Interviewer: The target is an Arm DNA-binding domain-containing protein from Bacteroides, possibly just one domain of it: MSKSTFKILFYIRKNQVNKDGTVCIMVRLTVSGGVTQFSSKLNVDPKAWDVRLGKVAGNSVKARQLNDLLEDIRTSLKNHYRDIEVHESFVTAEKVRNAFLGFTAKQRLSLKPWGIALKFLFLHHENILFP

The starting nanobody, numbered sequentially along its chain, is: EVQLVESGGGLVQPGGSLRLSCAASGSYSFFFYMAWYRQAPGKGRELVAGITRFGGTDYADSVKGRFTISRDNAKNTLYLQMNSLRPEDTAVYYCAFLPGLLSRGREYAYWGQGTLVTVSS

Folding the sequences together gives this model.
Amino acid sequence: MSKSTFKILFYIRKNQVNKDGTVCIMVRLTVSGGVTQFSSKLNVDPKAWDVRLGKVAGNSVKARQLNDLLEDIRTSLKNHYRDIEVHESFVTAEKVRNAFLGFTAKQRLSLKPWGIALKFLFLHHENILFP
Amino acid sequence: EVQLVESGGGLVQPGGSLRLSCAASGSYSFFFYMAWYRQAPGKGRELVAGITRFGGTDYADSVKGRFTISRDNAKNTLYLQMNSLRPEDTAVYYCAFLPGLLSRGREYAYWGQGTLVTVSS
Repeated sequence: MSKSTFKILFYIRKNQVNKDGTVCIMVRLTVSGGVTQFSSKLNVDPKAWDVRLGKVAGNSVKARQLNDLLEDIRTSLKNHYRDIEVHESFVTAEKVRNAFLGFTAKQRLSLKPWGIALKFLFLHHENILFP
Repeated sequence: EVQLVESGGGLVQPGGSLRLSCAASGSYSFFFYMAWYRQAPGKGRELVAGITRFGGTDYADSVKGRFTISRDNAKNTLYLQMNSLRPEDTAVYYCAFLPGLLSRGREYAYWGQGTLVTVSS
């Protein structure tokens, strides 16, 4: 069993309810015993949150969209962890969080012409994203 | 469906200022990344500035210190304050909104139709 620790948990704070009845989804990031927490800037109906799985319950369009966004965050944090691990002597939760919060501004966008054929929405309102 | 509407372009003298706006309409309200790109005649489209939902910003070197990007998440509106404009800033400016992160290799965004900025005497 690996002794290194890199864990991501999504959770809600039920005591900080927004005006519309939603709560913010929080991120807890653990790296080698250090812990940091920050907001995902995503909101969810607390009744729809699956605490055990750390995700939005159900298969509605809204649930799938939110869960896709949570998975994007998870993957970005993992990529930042690996990048820091390769280029530095050690990695901390704060370094990974700070890289994530700063790096997302440098994302490369598609240069495809106007009009997104799909952005259309299917019945389930999904955006089509290219790998 | 999301539609992006840019405004604020126009003709301005060198050293002048303009403020661009881009508002999103439609069913999506979650955009992690918003950006301004520009395209001068005969050239490719280049990143001008980007901003995340978390407040992180990035600027092309050519505009650092002169341009300021900002966003209003409640209104799904993106802004670009352009100061000390130069003739080299003349271009069509496009806003782009990304509903997800590029962390999983997804590179598709919603694009506006563009607003022309001309910096000339």

Designer: Every structure and binding effect we discuss is computed, and none is measured.

Interviewer: The first design puts isoleucine in place of the nanobody's Phe32, which rests against the target's Leu42, Leu69 and Ile73, and phenylalanine in place of Gly105, which makes no lasting contact. Is binding enhanced?

Designer: No, it is predicted to diminish, and no reliable binding pose emerges. Isoleucine may cover that hydrophobic patch less well than a broad ring, though losing glycine's flexibility in CDR3 could also matter. The starting nanobody remains the incumbent.

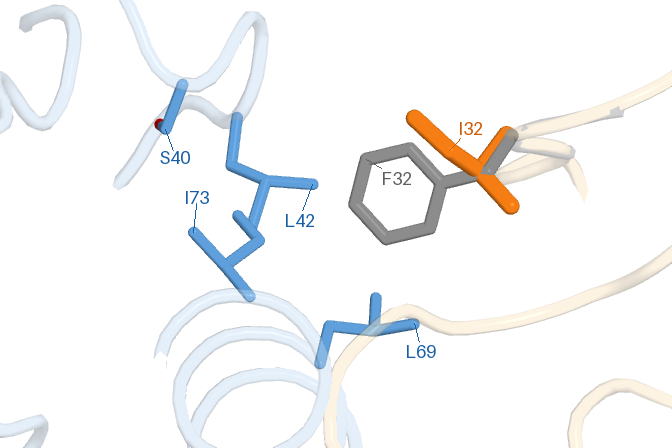
Isoleucine in place of Phe32, overlaid on the earlier pose, with the old side chain gray, the new one orange and target Leu42, Leu69 and Ile73 blue. Dashes in these pictures mark polar contacts in a single prediction; only those that persist from model to model count as bonds in the text.

Interviewer: Next is arginine in place of binder Leu101 and aspartate in place of Ala109. The leucine touches target Asp72, Ile73 and Phe100, its backbone hydrogen-bonding to Asp72; the alanine has no steady partner. Good idea or bad?

Designer: Bad idea; predicted binding drops, and the pose becomes uncertain. Arginine might seem to suit the target's Asp72, but it probably puts charge against the nonpolar Ile73 and Phe100.

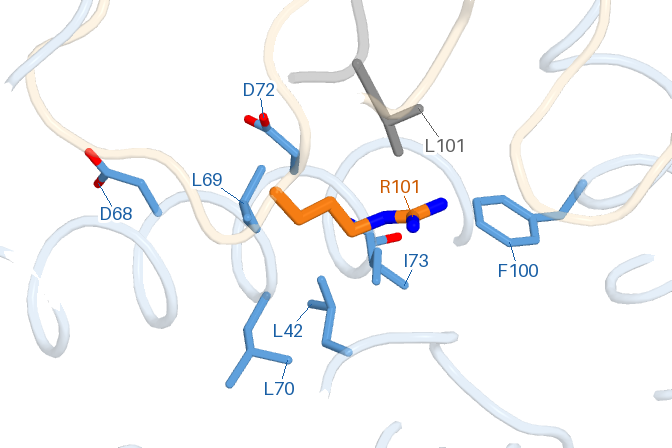
Arginine in place of binder Leu101, overlaid near target Asp72, Ile73 and Phe100.

Interviewer: Would leucine in place of Phe32, with methionine in place of Leu101, mature affinity? Both original binder residues touch the target's Ile73.

Designer: No, it erodes computed affinity, with no dependable pose. Both replacements are hydrophobic, so shape probably matters here as well as greasiness.

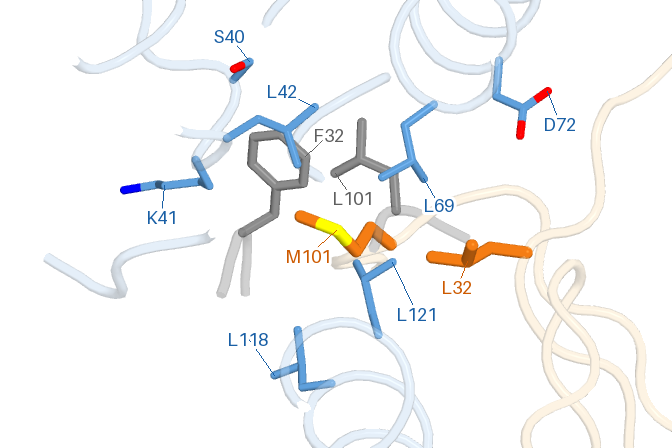
Methionine in place of binder Leu101 and leucine in place of Phe32, with target Leu42, Leu69 and Asp72.

Interviewer: Does binding survive arginine in place of Tyr28 and glutamine in place of Leu102? These binder residues lie against target Gln65 and Gln107, respectively.

Designer: Yes, and it is predicted to improve greatly, so this becomes the incumbent. The pose shifts. Binder Arg28 still meets target Gln65, while binder Gln102 only grazes target Gln107 and Ser110. The binder's Tyr108 now touches target Trp114, and its Glu107 comes near the like-charged target Asp72. Polar side chains may suit these polar neighbors, but the contacts don't explain so large a gain.

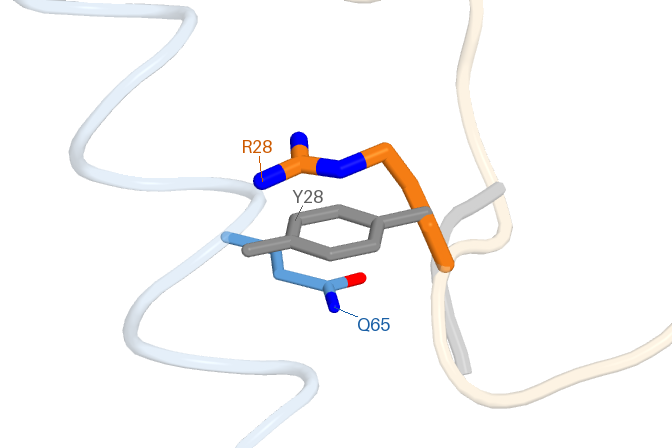
Arginine in place of Tyr28 beside target Gln65, with the old binder overlaid on the new pose.

Interviewer: Now leucine in place of binder Arg28, beside target Gln65, and phenylalanine in place of Thr52. In the incumbent, that threonine touches target Thr104 and Ala105 and hydrogen-bonds to the Thr104 backbone. Is binding enhanced?

Designer: No, it is sharply diminished in the prediction, with no convincing pose. A ring may be too bulky so close to the target's helix, and leucine gives up a polar partner for its Gln65.

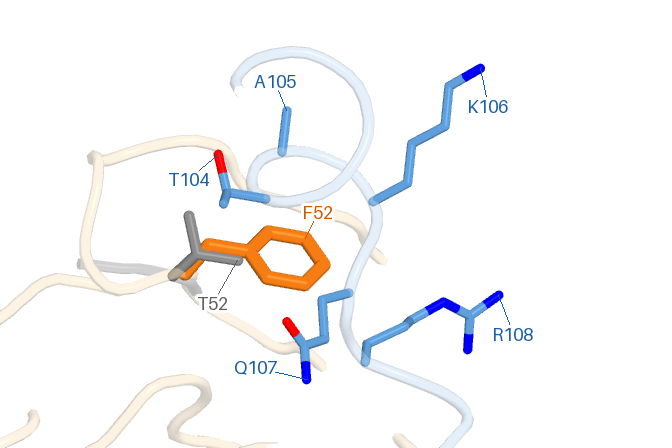
Phenylalanine in place of Thr52, overlaid near target Thr104 and Ala105.

Interviewer: What about valine in place of that same Thr52, with proline in place of Ser103? The binder's serine hydrogen-bonds to the target's Asp72 backbone and touches its Thr75 and Ser76. Good idea or bad?

Designer: Bad idea; modelled binding falls steeply and the pose is unresolved. Valine keeps threonine's branched bulk without its hydroxyl, while proline removes the serine's hydrogen-bond donors and constrains CDR3. Either could be responsible.

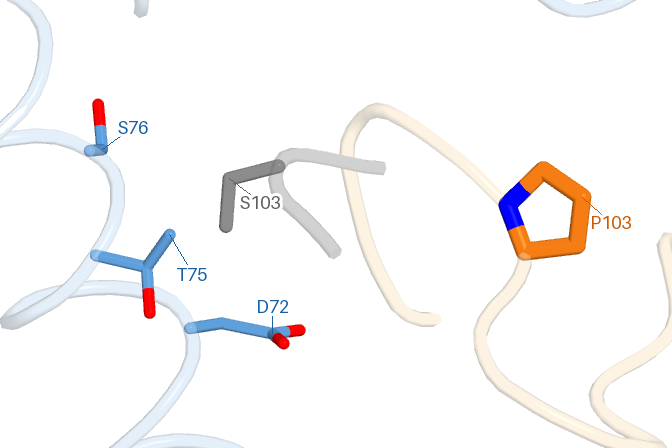
Proline in place of Ser103, overlaid near target Asp72, Thr75 and Ser76.

Interviewer: Take isoleucine in place of Phe54 and threonine in place of Arg104. The binder's ring contacts target Ser40, Lys41, Phe100, Leu101 and Thr104. Its arginine forms salt bridges with target Asp68 and Asp72 and hydrogen-bonds to the Asp68 backbone. Would that mature affinity?

Designer: No, predicted affinity erodes badly, and no trustworthy pose remains. Threonine has neither the reach nor the charge for those aspartates, and isoleucine probably fills less of the ring's site.

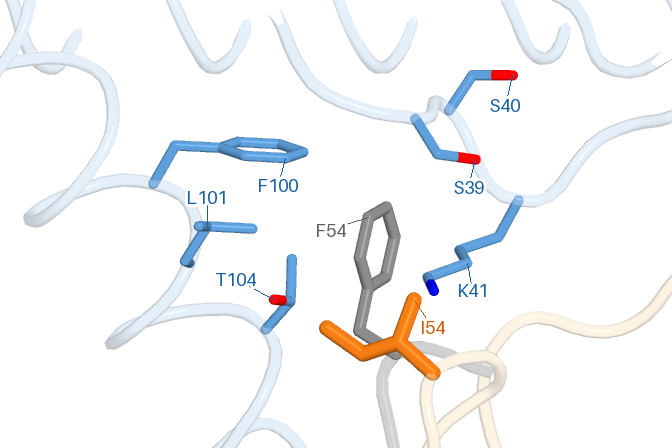
Isoleucine in place of Phe54, overlaid near target Lys41, Phe100 and Leu101.

Interviewer: Binder Phe30 sits against target Leu42, Leu66 and Leu69, and binder Asp58 pairs with target Arg108. Does binding survive serine in place of Phe30 and glutamine in place of Asp58?

Designer: No, it is expected to weaken severely, without a settled pose. Serine likely leaves the three leucines poorly covered, and neutral glutamine cannot keep the salt bridge.

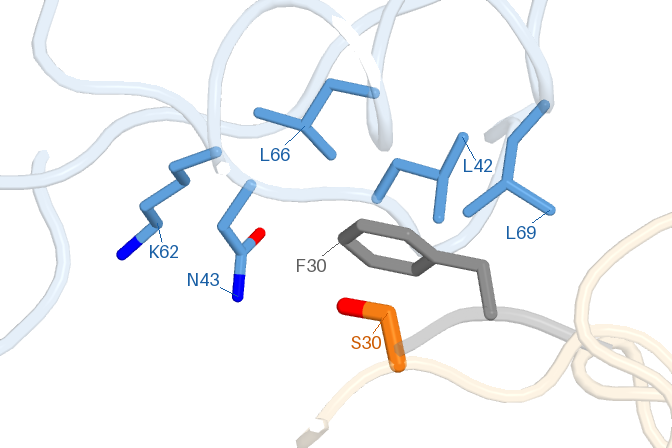
Serine in place of Phe30, with target Leu42, Leu66 and Leu69.

Interviewer: Is binding enhanced by asparagine in place of both Leu98 and Ser103 in the binder? The leucine only brushes target Gln107; the serine bonds to the target's Asp72 backbone.

Designer: No, computed binding is much diminished, and the placement is unreliable. Asparagine can donate a hydrogen bond, but perhaps not from serine's short distance. Leu98 might also support the binder's own loop.

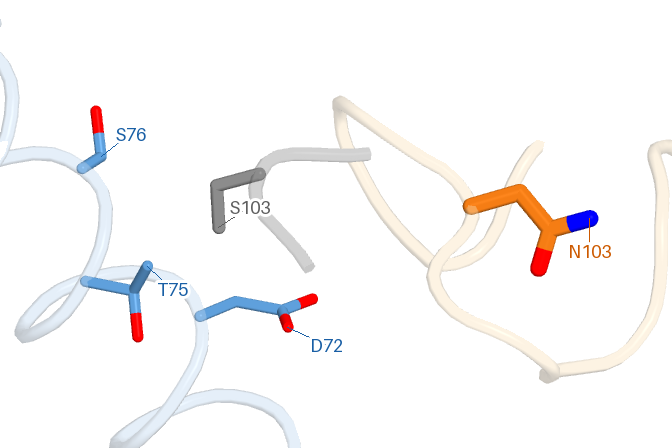
Asparagine in place of Ser103, overlaid near target Asp72, Thr75 and Ser76.

Interviewer: Consider alanine in place of binder Thr52, which bonds to the target's Thr104 backbone, and isoleucine in place of Tyr108, which touches target Trp114. Good idea or bad?

Designer: Good idea; predicted affinity rises substantially, making this the incumbent. The pose shifts, and binder Ala52 still touches target Thr104 and Ala105 without the hydrogen bond, while binder Ile108 has no lasting contact. The binder's Arg45 gains target Leu111, and its Gln102 backbone bonds to target Gln107. A smaller residue at 52 may let the surfaces settle together, which fits the phenylalanine and valine results, but neither mutation can be credited alone.

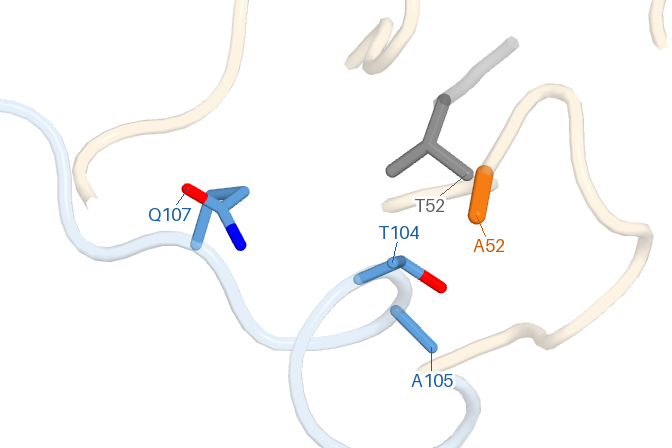
Alanine in place of Thr52, with target Thr104, Ala105 and Gln107.

Interviewer: Would arginine in place of Gly100 and tryptophan in place of Ser103 mature affinity? The binder's glycine skims target Leu69 and Asp72. Its serine keeps the Asp72 backbone bond and touches target Thr75, Ser76 and Phe103.

Designer: No, modelled affinity erodes, although binder Arg100 forms salt bridges with target Asp68 and Asp72. Binder Trp103 lies against target Asn79 and His80, without serine's hydrogen bond. The pose shifts, adding a few contacts but separating binder Phe30, Phe32 and Leu101 from target Asn43, Leu42 and Asp72, respectively. The new interactions apparently don't repay the disturbed fit.

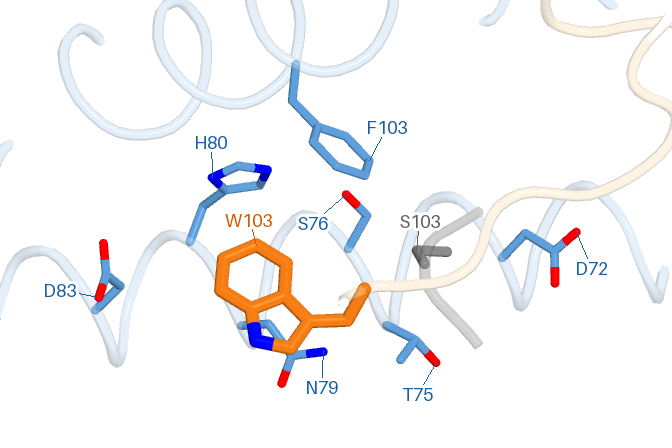
Tryptophan in place of Ser103, with target Asp72, Asn79 and His80.

Interviewer: Does binding survive phenylalanine in place of Arg53 and aspartate in place of Ala109? The binder's arginine lies along target Lys41 and bonds to its backbone; the alanine now touches target Leu109.

Designer: No, it weakens greatly in the prediction, leaving no credible pose. Phenylalanine's side chain cannot make that hydrogen bond, and aspartate probably presses a charge against the target's leucine.

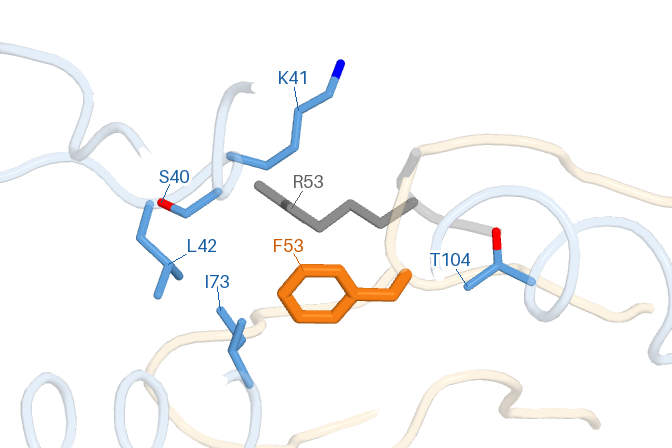
Phenylalanine in place of Arg53, with target Ser40, Lys41 and Leu42.

Interviewer: Is binding enhanced by glycine in place of binder Ser103, the partner of the target's Asp72 backbone, and arginine in place of Gly105, which still has no steady contact?

Designer: No, predicted binding is far lower, with an uncertain pose. Glycine lacks serine's hydroxyl, and moving the glycine from 105 to 103 may change how CDR3 bends.

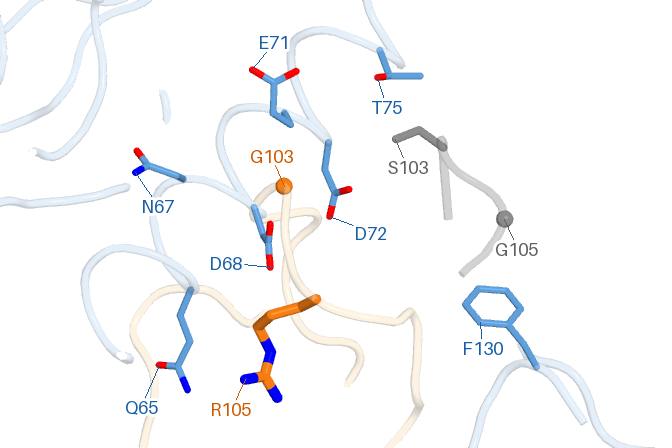
Glycine in place of Ser103 and arginine in place of Gly105, overlaid near target Asp68, Asp72 and Thr75.

Interviewer: How about threonine in place of Phe30 and histidine in place of Phe54? The first binder ring covers target Leu42, Asn43, Leu66 and Leu69; the second still reaches target Phe100 and Leu101. Good idea or bad?

Designer: Bad idea; expected binding plunges, and no firm pose appears. Both replacements are smaller and more polar, which probably suits neither hydrophobic site, even though histidine keeps a ring.

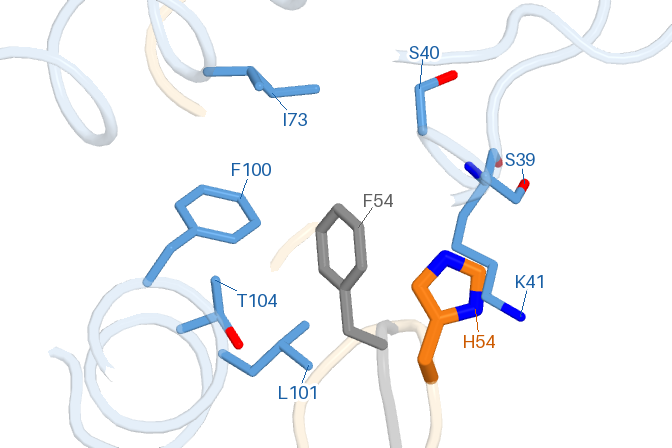
Histidine in place of Phe54, overlaid near target Lys41, Phe100 and Leu101.

Interviewer: Binder Tyr33 touches target Gln107 and bonds to its backbone, while binder Gly56 lightly meets target Ala105. Would phenylalanine in place of Tyr33 and serine in place of Gly56 mature affinity?

Designer: No, computed affinity erodes heavily, and the pose is in doubt. Removing tyrosine's hydroxyl probably costs the hydrogen bond, though serine could also strain the CDR2 turn.

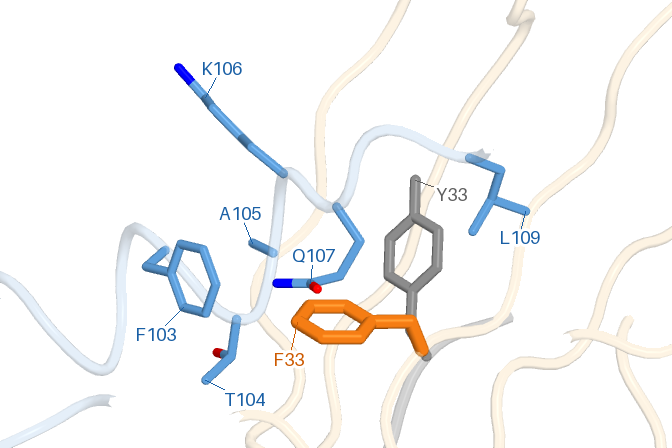
Phenylalanine in place of Tyr33, overlaid near target Ala105, Gln107 and Leu109.

Interviewer: Does binding survive methionine in place of binder Gly100, which skims target Leu69 and Asp72, and glycine in place of Ala109, which touches target Leu109?

Designer: No, it is predicted to weaken markedly, without a dependable pose. Methionine adds bulk with none of arginine's ability to pair with the target's aspartates, and glycine removes a small hydrophobic contact. Both may contribute.

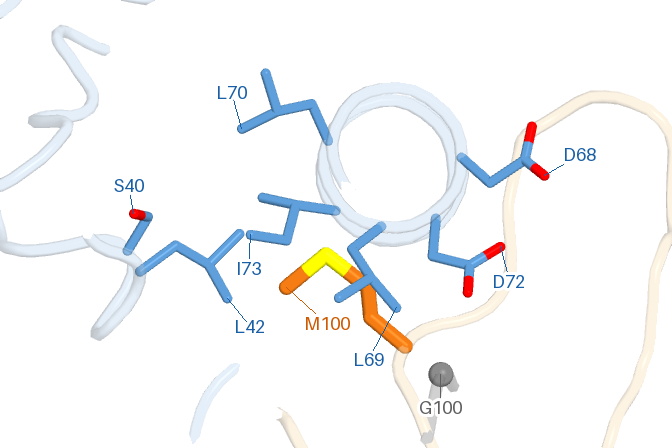
Methionine in place of Gly100, overlaid near target Asp68, Leu69 and Asp72.

Interviewer: Is binding enhanced by leucine in place of both Phe54 and Gln102? The binder's ring sits among target Lys41, Phe100 and Leu101, and its glutamine's backbone bonds to target Gln107.

Designer: No, modelled binding is greatly diminished, and no reliable pose forms. Leucine at 54 may lack the ring's flat surface, as isoleucine does. Restoring the original leucine at 102 could hurt too, although a backbone bond needn't depend on the side chain.

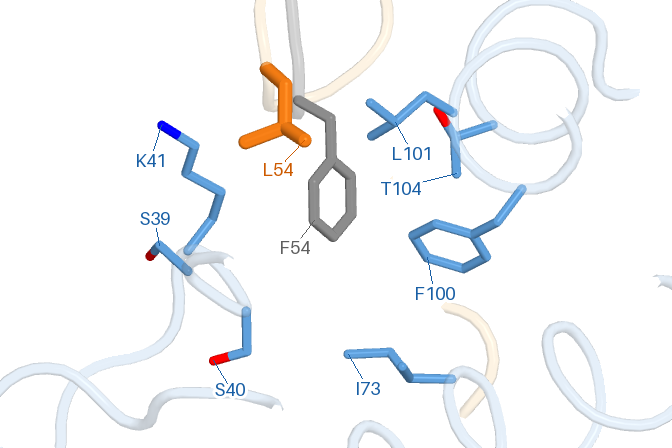
Leucine in place of Phe54, overlaid near target Lys41, Phe100 and Leu101.

Interviewer: Which design comes out best overall?

Designer: The incumbent, with arginine in place of Tyr28, alanine in place of Thr52, glutamine in place of Leu102 and isoleucine in place of Tyr108. Its predicted binding is far better than the starting nanobody's, and its interface is modelled with confidence: EVQLVESGGGLVQPGGSLRLSCAASGSRSFFFYMAWYRQAPGKGRELVAGIARFGGTDYADSVKGRFTISRDNAKNTLYLQMNSLRPEDTAVYYCAFLPGLQSRGREIAYWGQGTLVTVSS

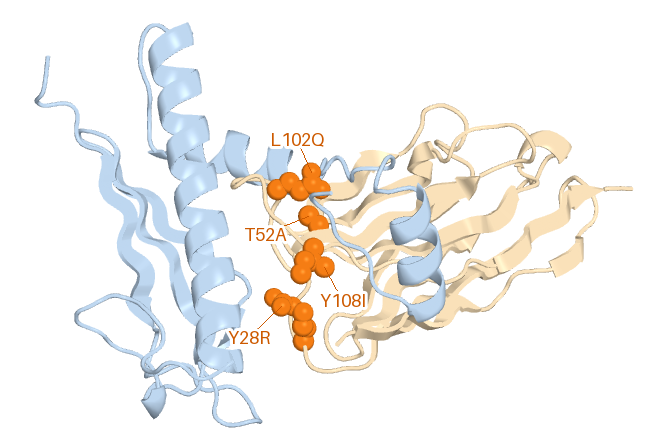
The final complex, with the target pale blue, the binder pale orange and the mutated side chains as orange spheres.

Interviewer: So what does this target want from a binder?

Designer: The predictions favor phenylalanines at binder positions 30 and 32 over the target patch around Leu42 and Leu69, with binder Phe54 and Leu101 against target Phe100 and its neighbors. They favor hydrogen bonds to the target's backbone: binder Tyr33 to Gln107, Arg53 to Lys41, Ser103 to Asp72 and Arg104 to Asp68, with that last arginine also pairing with Asp72. A small side chain seems to suit binder position 52, polar ones 28 and 102, and alanine 109, while 108 needs no ring.

They disfavor shrinking the contact phenylalanines, putting charge against hydrophobic patches, replacing Ser103 and enlarging the loop glycines. Because every mutation comes paired with another, these preferences remain inferences.